How does an antibody grip a surface that mixes charged side chains with small residues that leave the backbone exposed? That is the problem posed by this site on an HxlR family transcriptional regulator from Pseudomonadota, where helices bearing arginines and a phenylalanine lie beside strands joined by a glycine-rich turn. Every structure and binding effect we discuss is computed, by evaluating modelled interfaces, and none is measured.

The target: MDNNEEEASASQPAPTAAAARRPIMRLLEQLGRKGTLRILWELRDGVPQSFRALRTSTEDMSPSVLNDRLKELRAAGIVELSGAGYVLTEAGGELVKRLTPLNQWANRWFE

The starting antibody Fv, numbered sequentially along each chain: VH: EVQLVESGGGLVKPGGSLKLSCAASGFTFSSPYLSWVRQTPEKRLELVAHILYFGSFSYYPDTVKGRFTISRDNAKNTLYLQMSSLKSEDTAMYYCTRGGDGDHIFAYWGQGTTLTVSS VL: DIVMTQSHKFMSTSVGDRVSITCKASQDIDKFLAWYQQRPGQSPKLLIYSASDRYTGVPDRFTGSGSGTDFTFTISSVQAEDLAVYYCQQLYDTPVTFGGGTKLEIK

A model of the two together, with the target as the first chain:
């Protein structure tokens, strides 16, 4: 199917704009960033973790990547930083609860 | 504009109790956490307590754990510090603090309220 | 706990001078360090975070540098209003901790 009318007929076609308009696709892009799901896993119990503690539990992630992922999660309202460390927000906790059955389904599907 | 105004300080005998208040204004729900930081007469600063916006987690260092309770009333925009079993080493200026949106946790400070614990 | 050490409790300087205040961490804290200024009779004020990032409204004469365990706060041209105590504070591990402070006196 060769329909590029938006790209071919317009001086500024933007096929990525269609993907960006769907909230589920924005969420999946964020969750798919290297290390993001691992951080959410480490924070799943609602106990705050210092940067040092997260460094230890995510040894395969460089400090700069870990910090960038945490900044992105904080900007999204999923994680917050306090004097007790990084912790899931209420919305972050809800997200992780919804991810758990999805992970169980994926484990069965890809077995 | 964020404003933080502490009150409730005073002179208390050892073993006594006191409750501090902090009236906060100018915040949005994007600023989720509040703290008490104290400054001793020797000018040392230390975190005393930290609370998240919904009160889901409260933190205390070992020096005050079990004796101090942080709480917040979001409807009144007020932070509290209930202190009991006070010791002379609790003598300090107590600041109410709030984090900002960056990689910092003590961006806004009140003017402080003084607690003196003395026989 | 991570101990933050400011080896000089007092420093004297003159208006226009360059002054540097040091802070050492008891272990590697990457760049998770902030600097605060407390003028006489005032509350602490955040100046620098992430070791080198100036907070909103902080003049360019205030700079921070370092990573790991050794950190430096520099005032490139001291002004009379810079009479204050300066504190470092780490955010790498809990509990968050402050240095003992360095009082800058202006001649």
């Amino acid at each position: 199917m060769d329909n590029n009318e938006e790209e071919a007929s317009a001086s500024q076609p933007a096929p990525t704009a269609a993907a960006a308009r769907r909230p589920i696709m924005r969420l999946l892009e964020q969750l798919g960033r290297k290390g993001t799901l691992r951080i959410l896993w480490e924070l799943r119990d609602g106990v705050p973790q210092s940067f040092r503690a997260l460094r230890t539990s995510t040894e395969d992630m460089s400090p700069s990547v870990l910090n960038d992922r945490l900044k992105e999660l904080r900007a999204a309202g999923i994680v917050e930083l306090s004097g007790a460390g990084y912790v899931l927000t209420e919305a972050g906790g809800e997200l992780v609860k919804r991810l758990t059955p999805l992970n169980q389904w994926a484990n069965r599907w890809f077995e | 504009e964020v404003q933080l105004v502490e009150s409730g300080g005073g002179l208390v005998k050892p073993g006594g109790s006191l409750k501090l208040s902090c009236a906060a204004s100018g915040f949005t729900f994007s600023s989720p956490y509040l703290s008490w930081v104290r400054q001793t007469p020797e000018k040392r600063l230390e975190l005393v307590a930290h609370i998240l916006y919904f009160g889901s987690f409260s933190y205390y260092p070992d020096t005050v754990k079990g004796r101090f309770t942080i709480s917040r009333d979001n409807a009144k925009n007020t932070l509290y510090l209930q202190m009991s079993s006070l010791k002379s080493e609790d003598t300090a200026m107590y600041y109410c603090t709030r984090g900002g949106d960056g990689d910092h946790i003590f961006a806004y400070w009140g003017q402080g309220t003084t607690l003196t614990v003395s026989s | 706990d991570i101990v933050m050490t400011q080896s000089h409790k007092f420093m004297s300087t003159s208006v226009g001078d360059r002054v540097s205040i040091t802070c050492k961490a008891s272990q590697d804290i990457d760049k998770f360090l902030a600097w605060y200024q407390q003028r006489p009779g005032q509350s602490p004020k955040l100046l620098i975070y992430s070791a080198s990032d100036r907070y909103t409204g902080v003049p360019d004469r205030f700079t921070g540098s370092g990573s790991g365990t050794d950190f430096t706060f520099t005032i490139s041209s001291v002004q009379a209003e810079d009479l204050a105590v300066y504190y470092c504070q780490q955010l790498y591990d809990t509990p968050v901790t402050f240095g003992g402070g360095t009082k800058l006196e202006i001649k």

## Candidate 1: heavy 103

We begin with heavy D103G, and predicted affinity decreases sharply. The aspartate, in CDR-H3, forms salt bridges with target K71 and R74. Glycine has no charge to offer, and the model finds no reliable pose. The starting design seems to depend on that pairing, and we keep it as the working design.

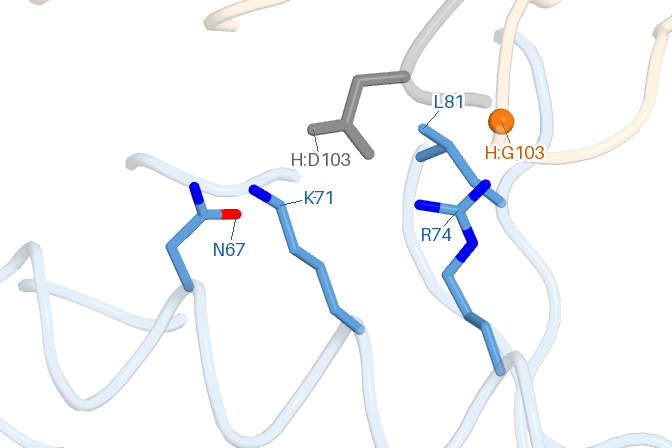
Heavy D103G near target K71 and R74, with the old side chain gray, the new one orange and target residues blue. In every panel, a dashed line is a polar contact in that particular model; the description keeps to bonds found in a majority of the models.

## Candidate 2: heavy 105

Heavy I105P ranks higher. Isoleucine rests against target L81, S82 and G83, while proline touches only the last two. Nearby, heavy D103 loses target K71 but engages R74 more fully. Proline restricts the backbone, so it may hold CDR-H3 in a useful shape. This becomes the working design.

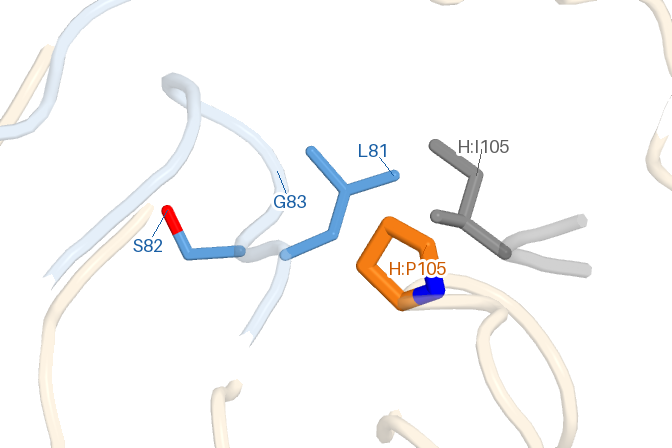
Heavy I105P beside target L81, S82 and G83.

## Candidate 3: heavy 33 and 103

With heavy Y33N/D103G, the antibody is more likely to bind, by the model. In CDR-H1, a tyrosine lying against target E80 and S82 gives way to an asparagine that hydrogen-bonds to E80. Glycine gives up the salt bridge to target R74 but retains a backbone hydrogen bond. A substitution that was costly alone is thus tolerated in new surroundings, and we carry both forward.

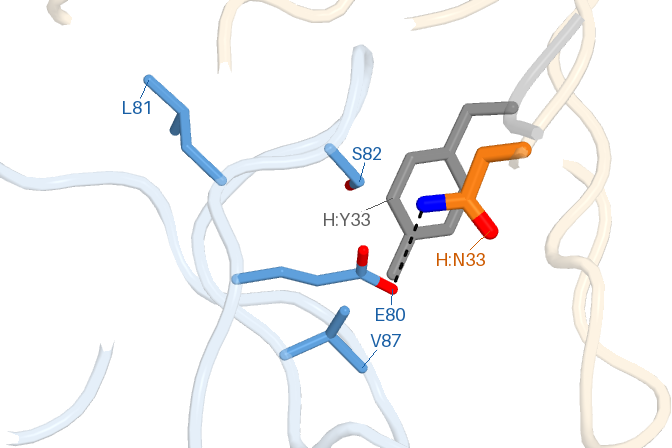
Heavy Y33N with target E80, L81, S82 and V87.

## Candidate 4: heavy 33

Heavy N33V ranks far lower. Valine touches target S82 but cannot donate a hydrogen bond to E80, which suggests that the carboxylate needs a well-placed polar partner. Asparagine stays.

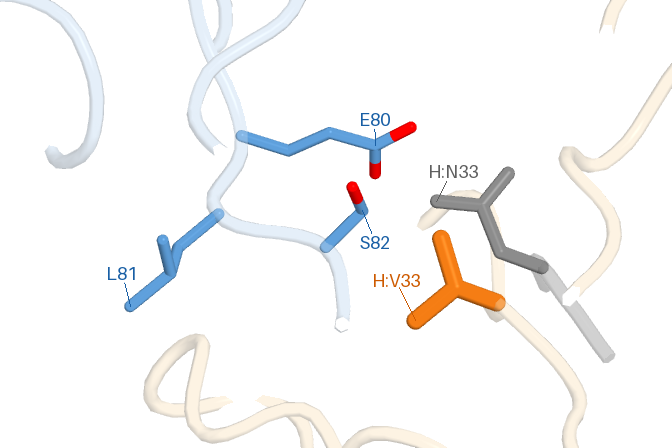
Heavy N33V beside target E80, L81 and S82.

## Candidate 5: light 93

Light D93K brings a large decrease in predicted affinity. This CDR-L3 aspartate hydrogen-bonds to target S50 and forms a salt bridge with R52. Lysine would put one positive charge against another, a plausible reason why no dependable pose emerges. We keep aspartate.

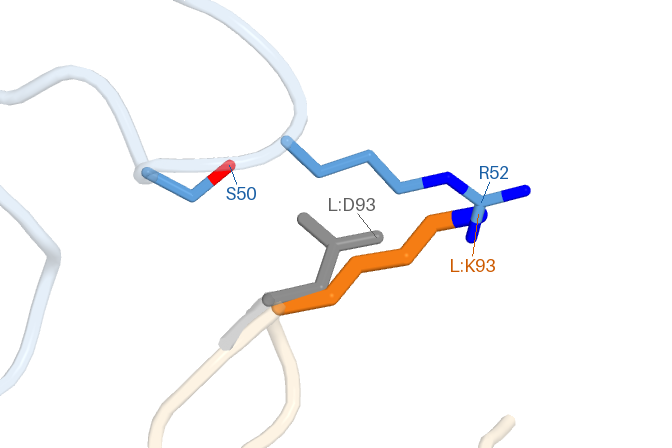
Light D93K, laid onto the earlier design's pose, near target S50 and R52.

## Candidate 6: heavy 103

The reversal, heavy G103D, leaves the rank about the same. Either residue reaches target R74 through its backbone, and the salt bridge does not return. That points to heavy Y33N as the source of the gain in candidate 3. Glycine remains.

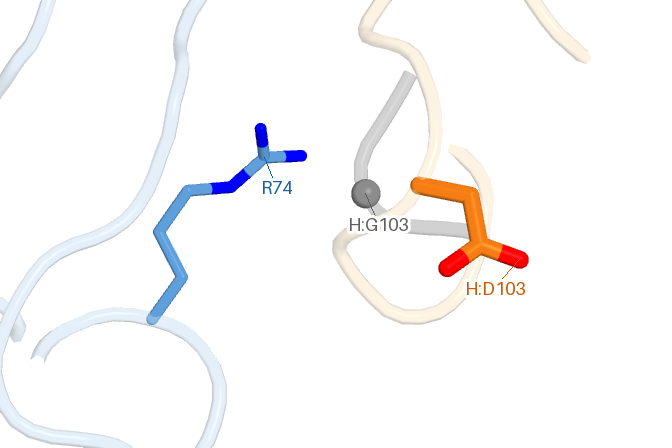
Heavy G103D next to target R74.

## Candidate 7: light 32

For light F32H, predicted affinity increases. Both rings sit against target F51 and Y86 from CDR-L1, but histidine adds a hydrogen bond to Y86. A polar ring probably suits this partly polar patch, although contacts shift elsewhere too, with heavy Y53 gaining bonds to the backbone of target L88 and T89. Histidine joins the working design.

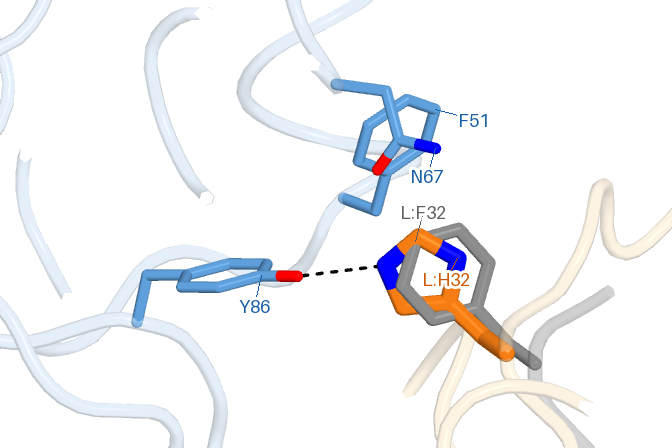
Light F32H among target F51, N67 and Y86.

## Candidate 8: heavy 33

Heavy N33H is about as likely to bind as the working design, by the model. Histidine preserves the hydrogen bond to target E80 and adds packing on E80 and S82. Taken with tyrosine and valine, this suggests that the bond matters more than bulk. We stay with asparagine.

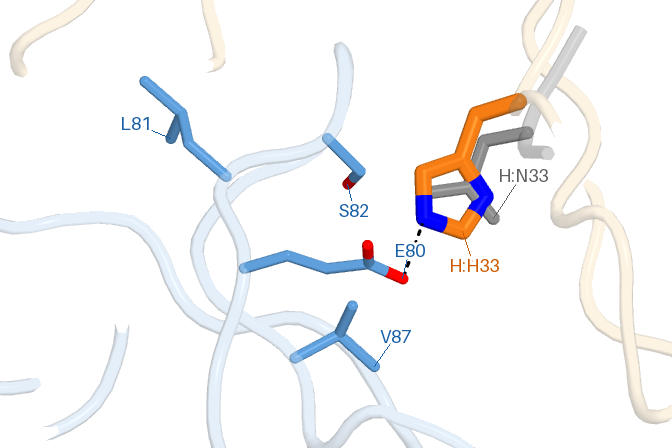
Heavy N33H with target E80, L81, S82 and V87.

## Candidate 9: light 92

Light Y92L lowers predicted affinity steeply. The CDR-L3 tyrosine lies against target F51 and R52, while its backbone hydrogen-bonds to theirs. Leucine holds on to F51 alone. A broad ring appears better able to span both residues, so tyrosine stays.

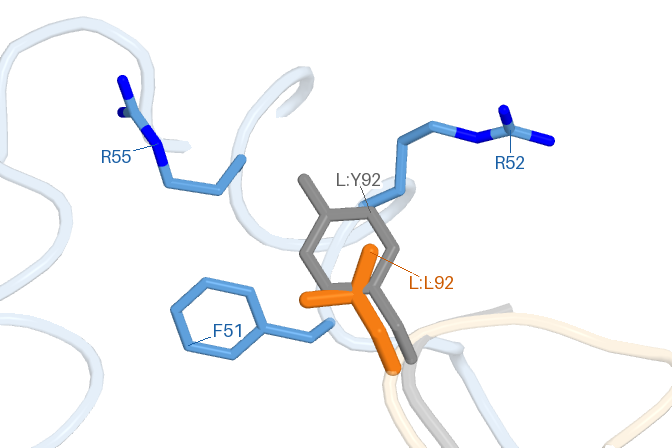
Light Y92L facing target F51, R52 and R55.

## Candidate 10: heavy 50

Heavy G in place of H at this position, H50G, hardly moves the rank. The CDR-H2 histidine covers target S82 and G83 and hydrogen-bonds to the G83 backbone. Glycine makes no lasting contact, but heavy Y59 now packs on and bonds to G83, perhaps compensating. We retain histidine.

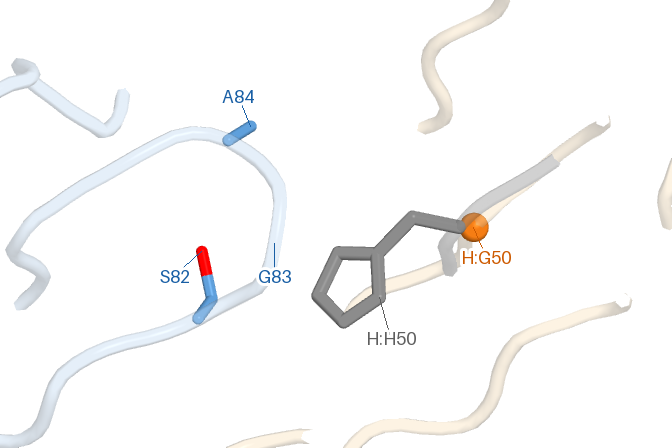
Heavy H50G at target S82, G83 and A84.

## Candidate 11: heavy 57

Predicted affinity holds steady with heavy F57Y. Both CDR-H2 rings lean on target P48, and tyrosine also reaches V47. Its hydroxyl finds no hydrogen-bond partner on the target, so the ring probably does the work. Phenylalanine remains.

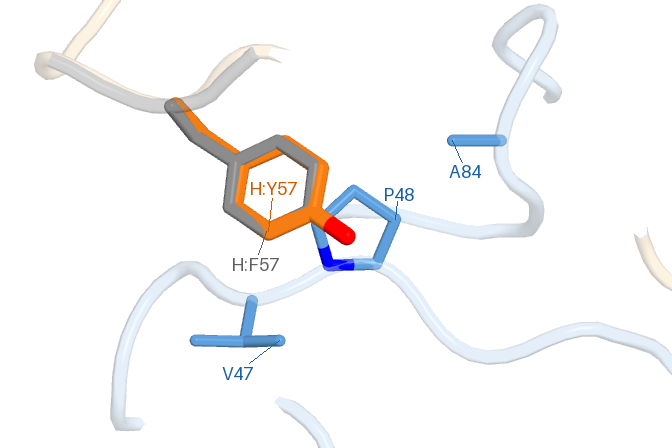
Heavy F57Y near target V47, P48 and A84.

## Candidate 12: light 32 and 93

Light H32W/D93E is far less likely to bind, by the model. Histidine's contacts with target F51 and Y86 and aspartate's with S50 and R52 give way to an uncertain pose. Tryptophan is bulkier and glutamate longer, so either might spoil the fit, but we cannot separate them. Neither is kept.

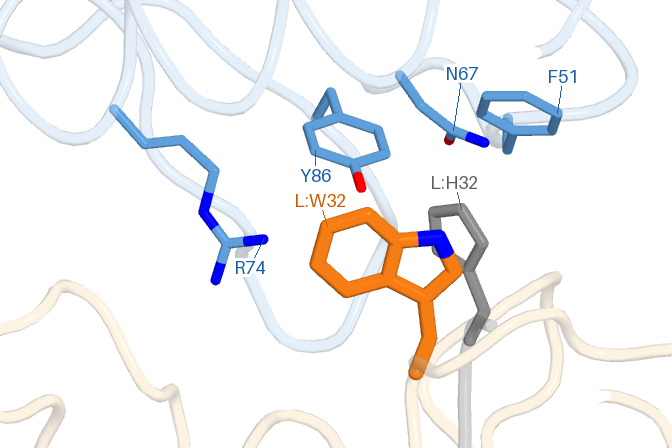
Light H32W with target F51, N67, R74 and Y86.

## Candidate 13: heavy 53 and light 96

Heavy Y53K with light V96F ranks higher. In CDR-H2, tyrosine's hydrogen bonds to the backbone of target L88, T89 and E90 are exchanged for a lysine salt bridge with E80. In CDR-L3, valine only grazes target G83, whereas phenylalanine covers G83 and A84, small residues that let a ring come close. Light H32 also switches its hydrogen bond from target Y86 to N67. Either substitution could explain the gain, and both enter the working design.

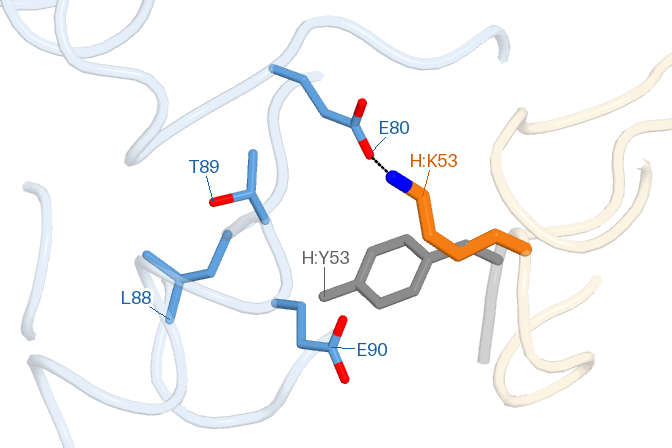
Heavy Y53K with target E80, L88, T89 and E90.

## Candidate 14: heavy 58 and light 31

Heavy S58T with light K31D leaves predicted affinity essentially unchanged. Neither residue at heavy 58 steadily touches the target, nor does the CDR-L1 lysine. Aspartate gains a salt bridge to target K71 and a hydrogen bond to N67, but light D30 and H32 lose their bonds to N67. This looks like an even trade, and we keep neither substitution.

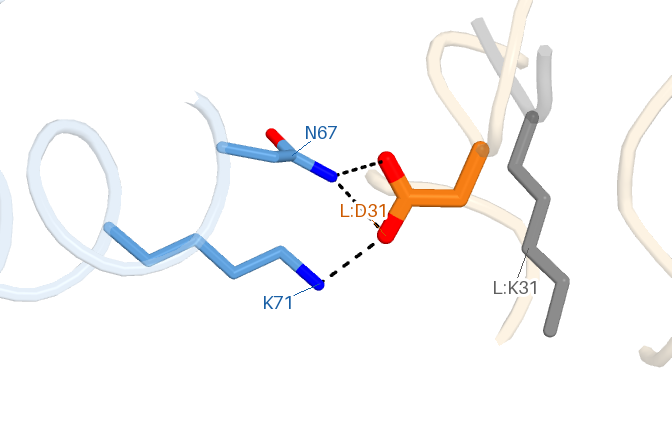
Light K31D near target N67 and K71.

## Candidate 15: heavy 57 and light 31

Pairing heavy F57Y with light K31D gives much the same rank as the working design. Tyrosine keeps target P48 but loses V47. Aspartate again engages target K71 and N67, while its neighbours again release N67. An added salt bridge evidently need not bring a net gain, and the working design stands.

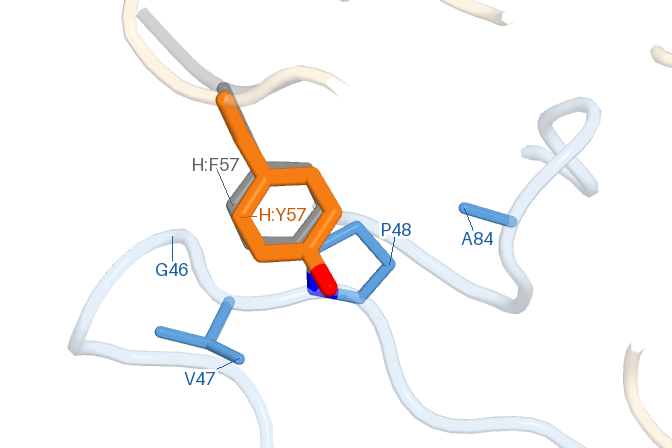
Heavy F57Y beside target G46, V47, P48 and A84.

## Candidate 16: light 92

With light Y92R, predicted affinity decreases. Arginine still touches target F51 and adds a hydrogen bond to N67, but it loses tyrosine's packing on R52 and both backbone bonds. As with leucine, letting go of R52 is a likely cost, so we keep tyrosine.

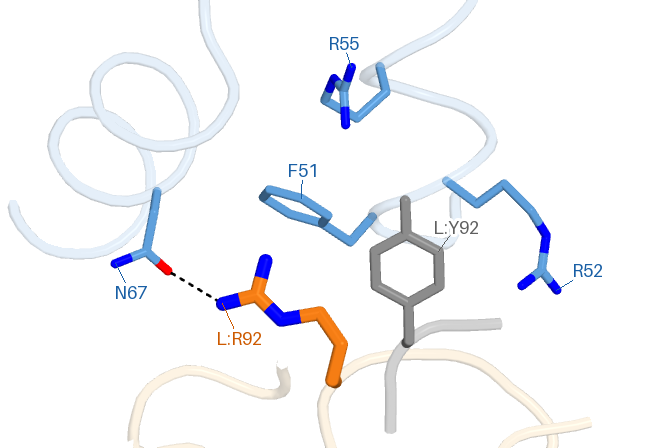
Light Y92R among target F51, R52, R55 and N67.

## Candidate 17: heavy 52 and light 92

Heavy L52P with light Y92D ranks far lower. Proline abandons the CDR-H2 leucine's contacts with target P48 and V87. Aspartate preserves the backbone bonds to target F51 and R52 and forms a salt bridge with R52, but the ring's packing is gone and light D93 loses its own bridge. Lost packing at either position could be responsible, and both substitutions are dropped.

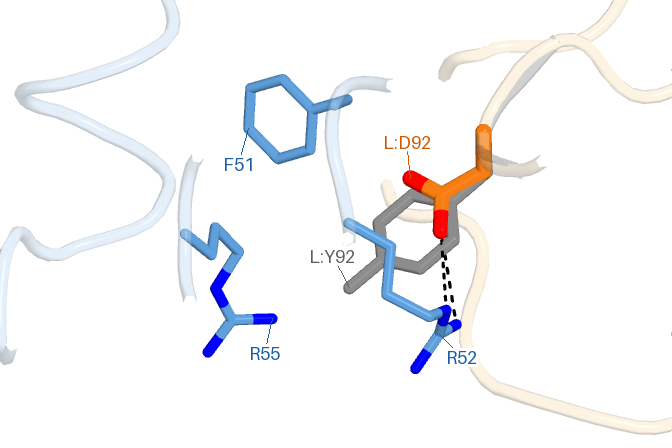
Light Y92D facing target F51, R52 and R55.

## Candidate 18: heavy 50 and 57

Heavy H50Y/F57L produces a large fall in predicted affinity. Tyrosine keeps histidine's contacts with target S82 and G83 but loses A84, as does light F96. Leucine leaves target V47 and P48 for G46. Crowding at the turn or loss of the ring at heavy 57 might explain it, but the pair cannot tell us which. Neither is carried forward.

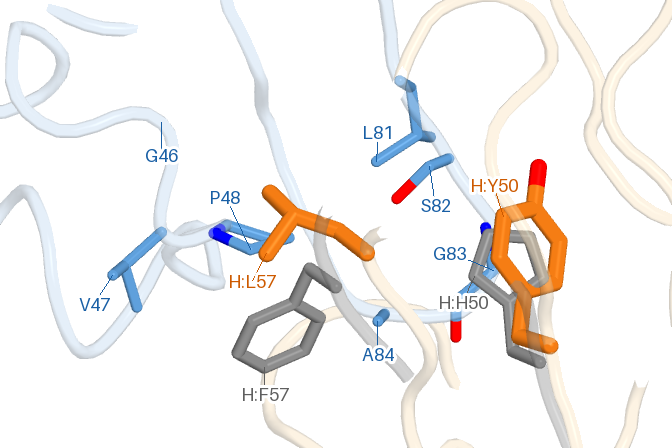
Heavy H50Y/F57L along target G46, V47, P48 and L81 through A84.

## The resulting design

The best design overall is candidate 13, carrying heavy Y33N/Y53K/D103G/I105P and light F32H/V96F. It ranks far higher than the start, and its modelled interface is confident.

Its sequence: VH: EVQLVESGGGLVKPGGSLKLSCAASGFTFSSPNLSWVRQTPEKRLELVAHILKFGSFSYYPDTVKGRFTISRDNAKNTLYLQMSSLKSEDTAMYYCTRGGDGGHPFAYWGQGTTLTVSS VL: DIVMTQSHKFMSTSVGDRVSITCKASQDIDKHLAWYQQRPGQSPKLLIYSASDRYTGVPDRFTGSGSGTDFTFTISSVQAEDLAVYYCQQLYDTPFTFGGGTKLEIK

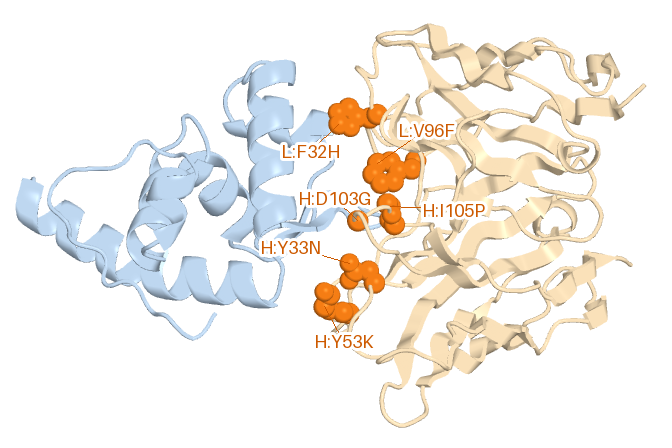
The whole final complex, with the target pale blue, the antibody pale orange and side chains that differ from the start as orange spheres.

So what does this target want? Around target S50, F51 and R52, the predictions favor tyrosine at light 92, aspartate at light 93 and a modest polar ring, histidine, at light 32. At target E80 they favor a hydrogen-bond donor at heavy 33, either asparagine or histidine.

Along target L81 to A84, they favor proline at heavy 105. They also favor phenylalanine over that turn at light 96 together with lysine at heavy 53 facing E80, a pair tested only jointly. Leucine at heavy 52 and an aromatic ring at heavy 57 cover the nonpolar patch around target P48, though the evidence for needing them comes from paired substitutions. In the later designs, backbone contact from CDR-H3 appears sufficient at target R74.

The predictions argue against a positive charge at light 93, the nonaromatic residues tried at light 92, valine at heavy 33, and enlarging light 32 and 93 together. They also give little reason to add a contact that merely displaces a neighbour's.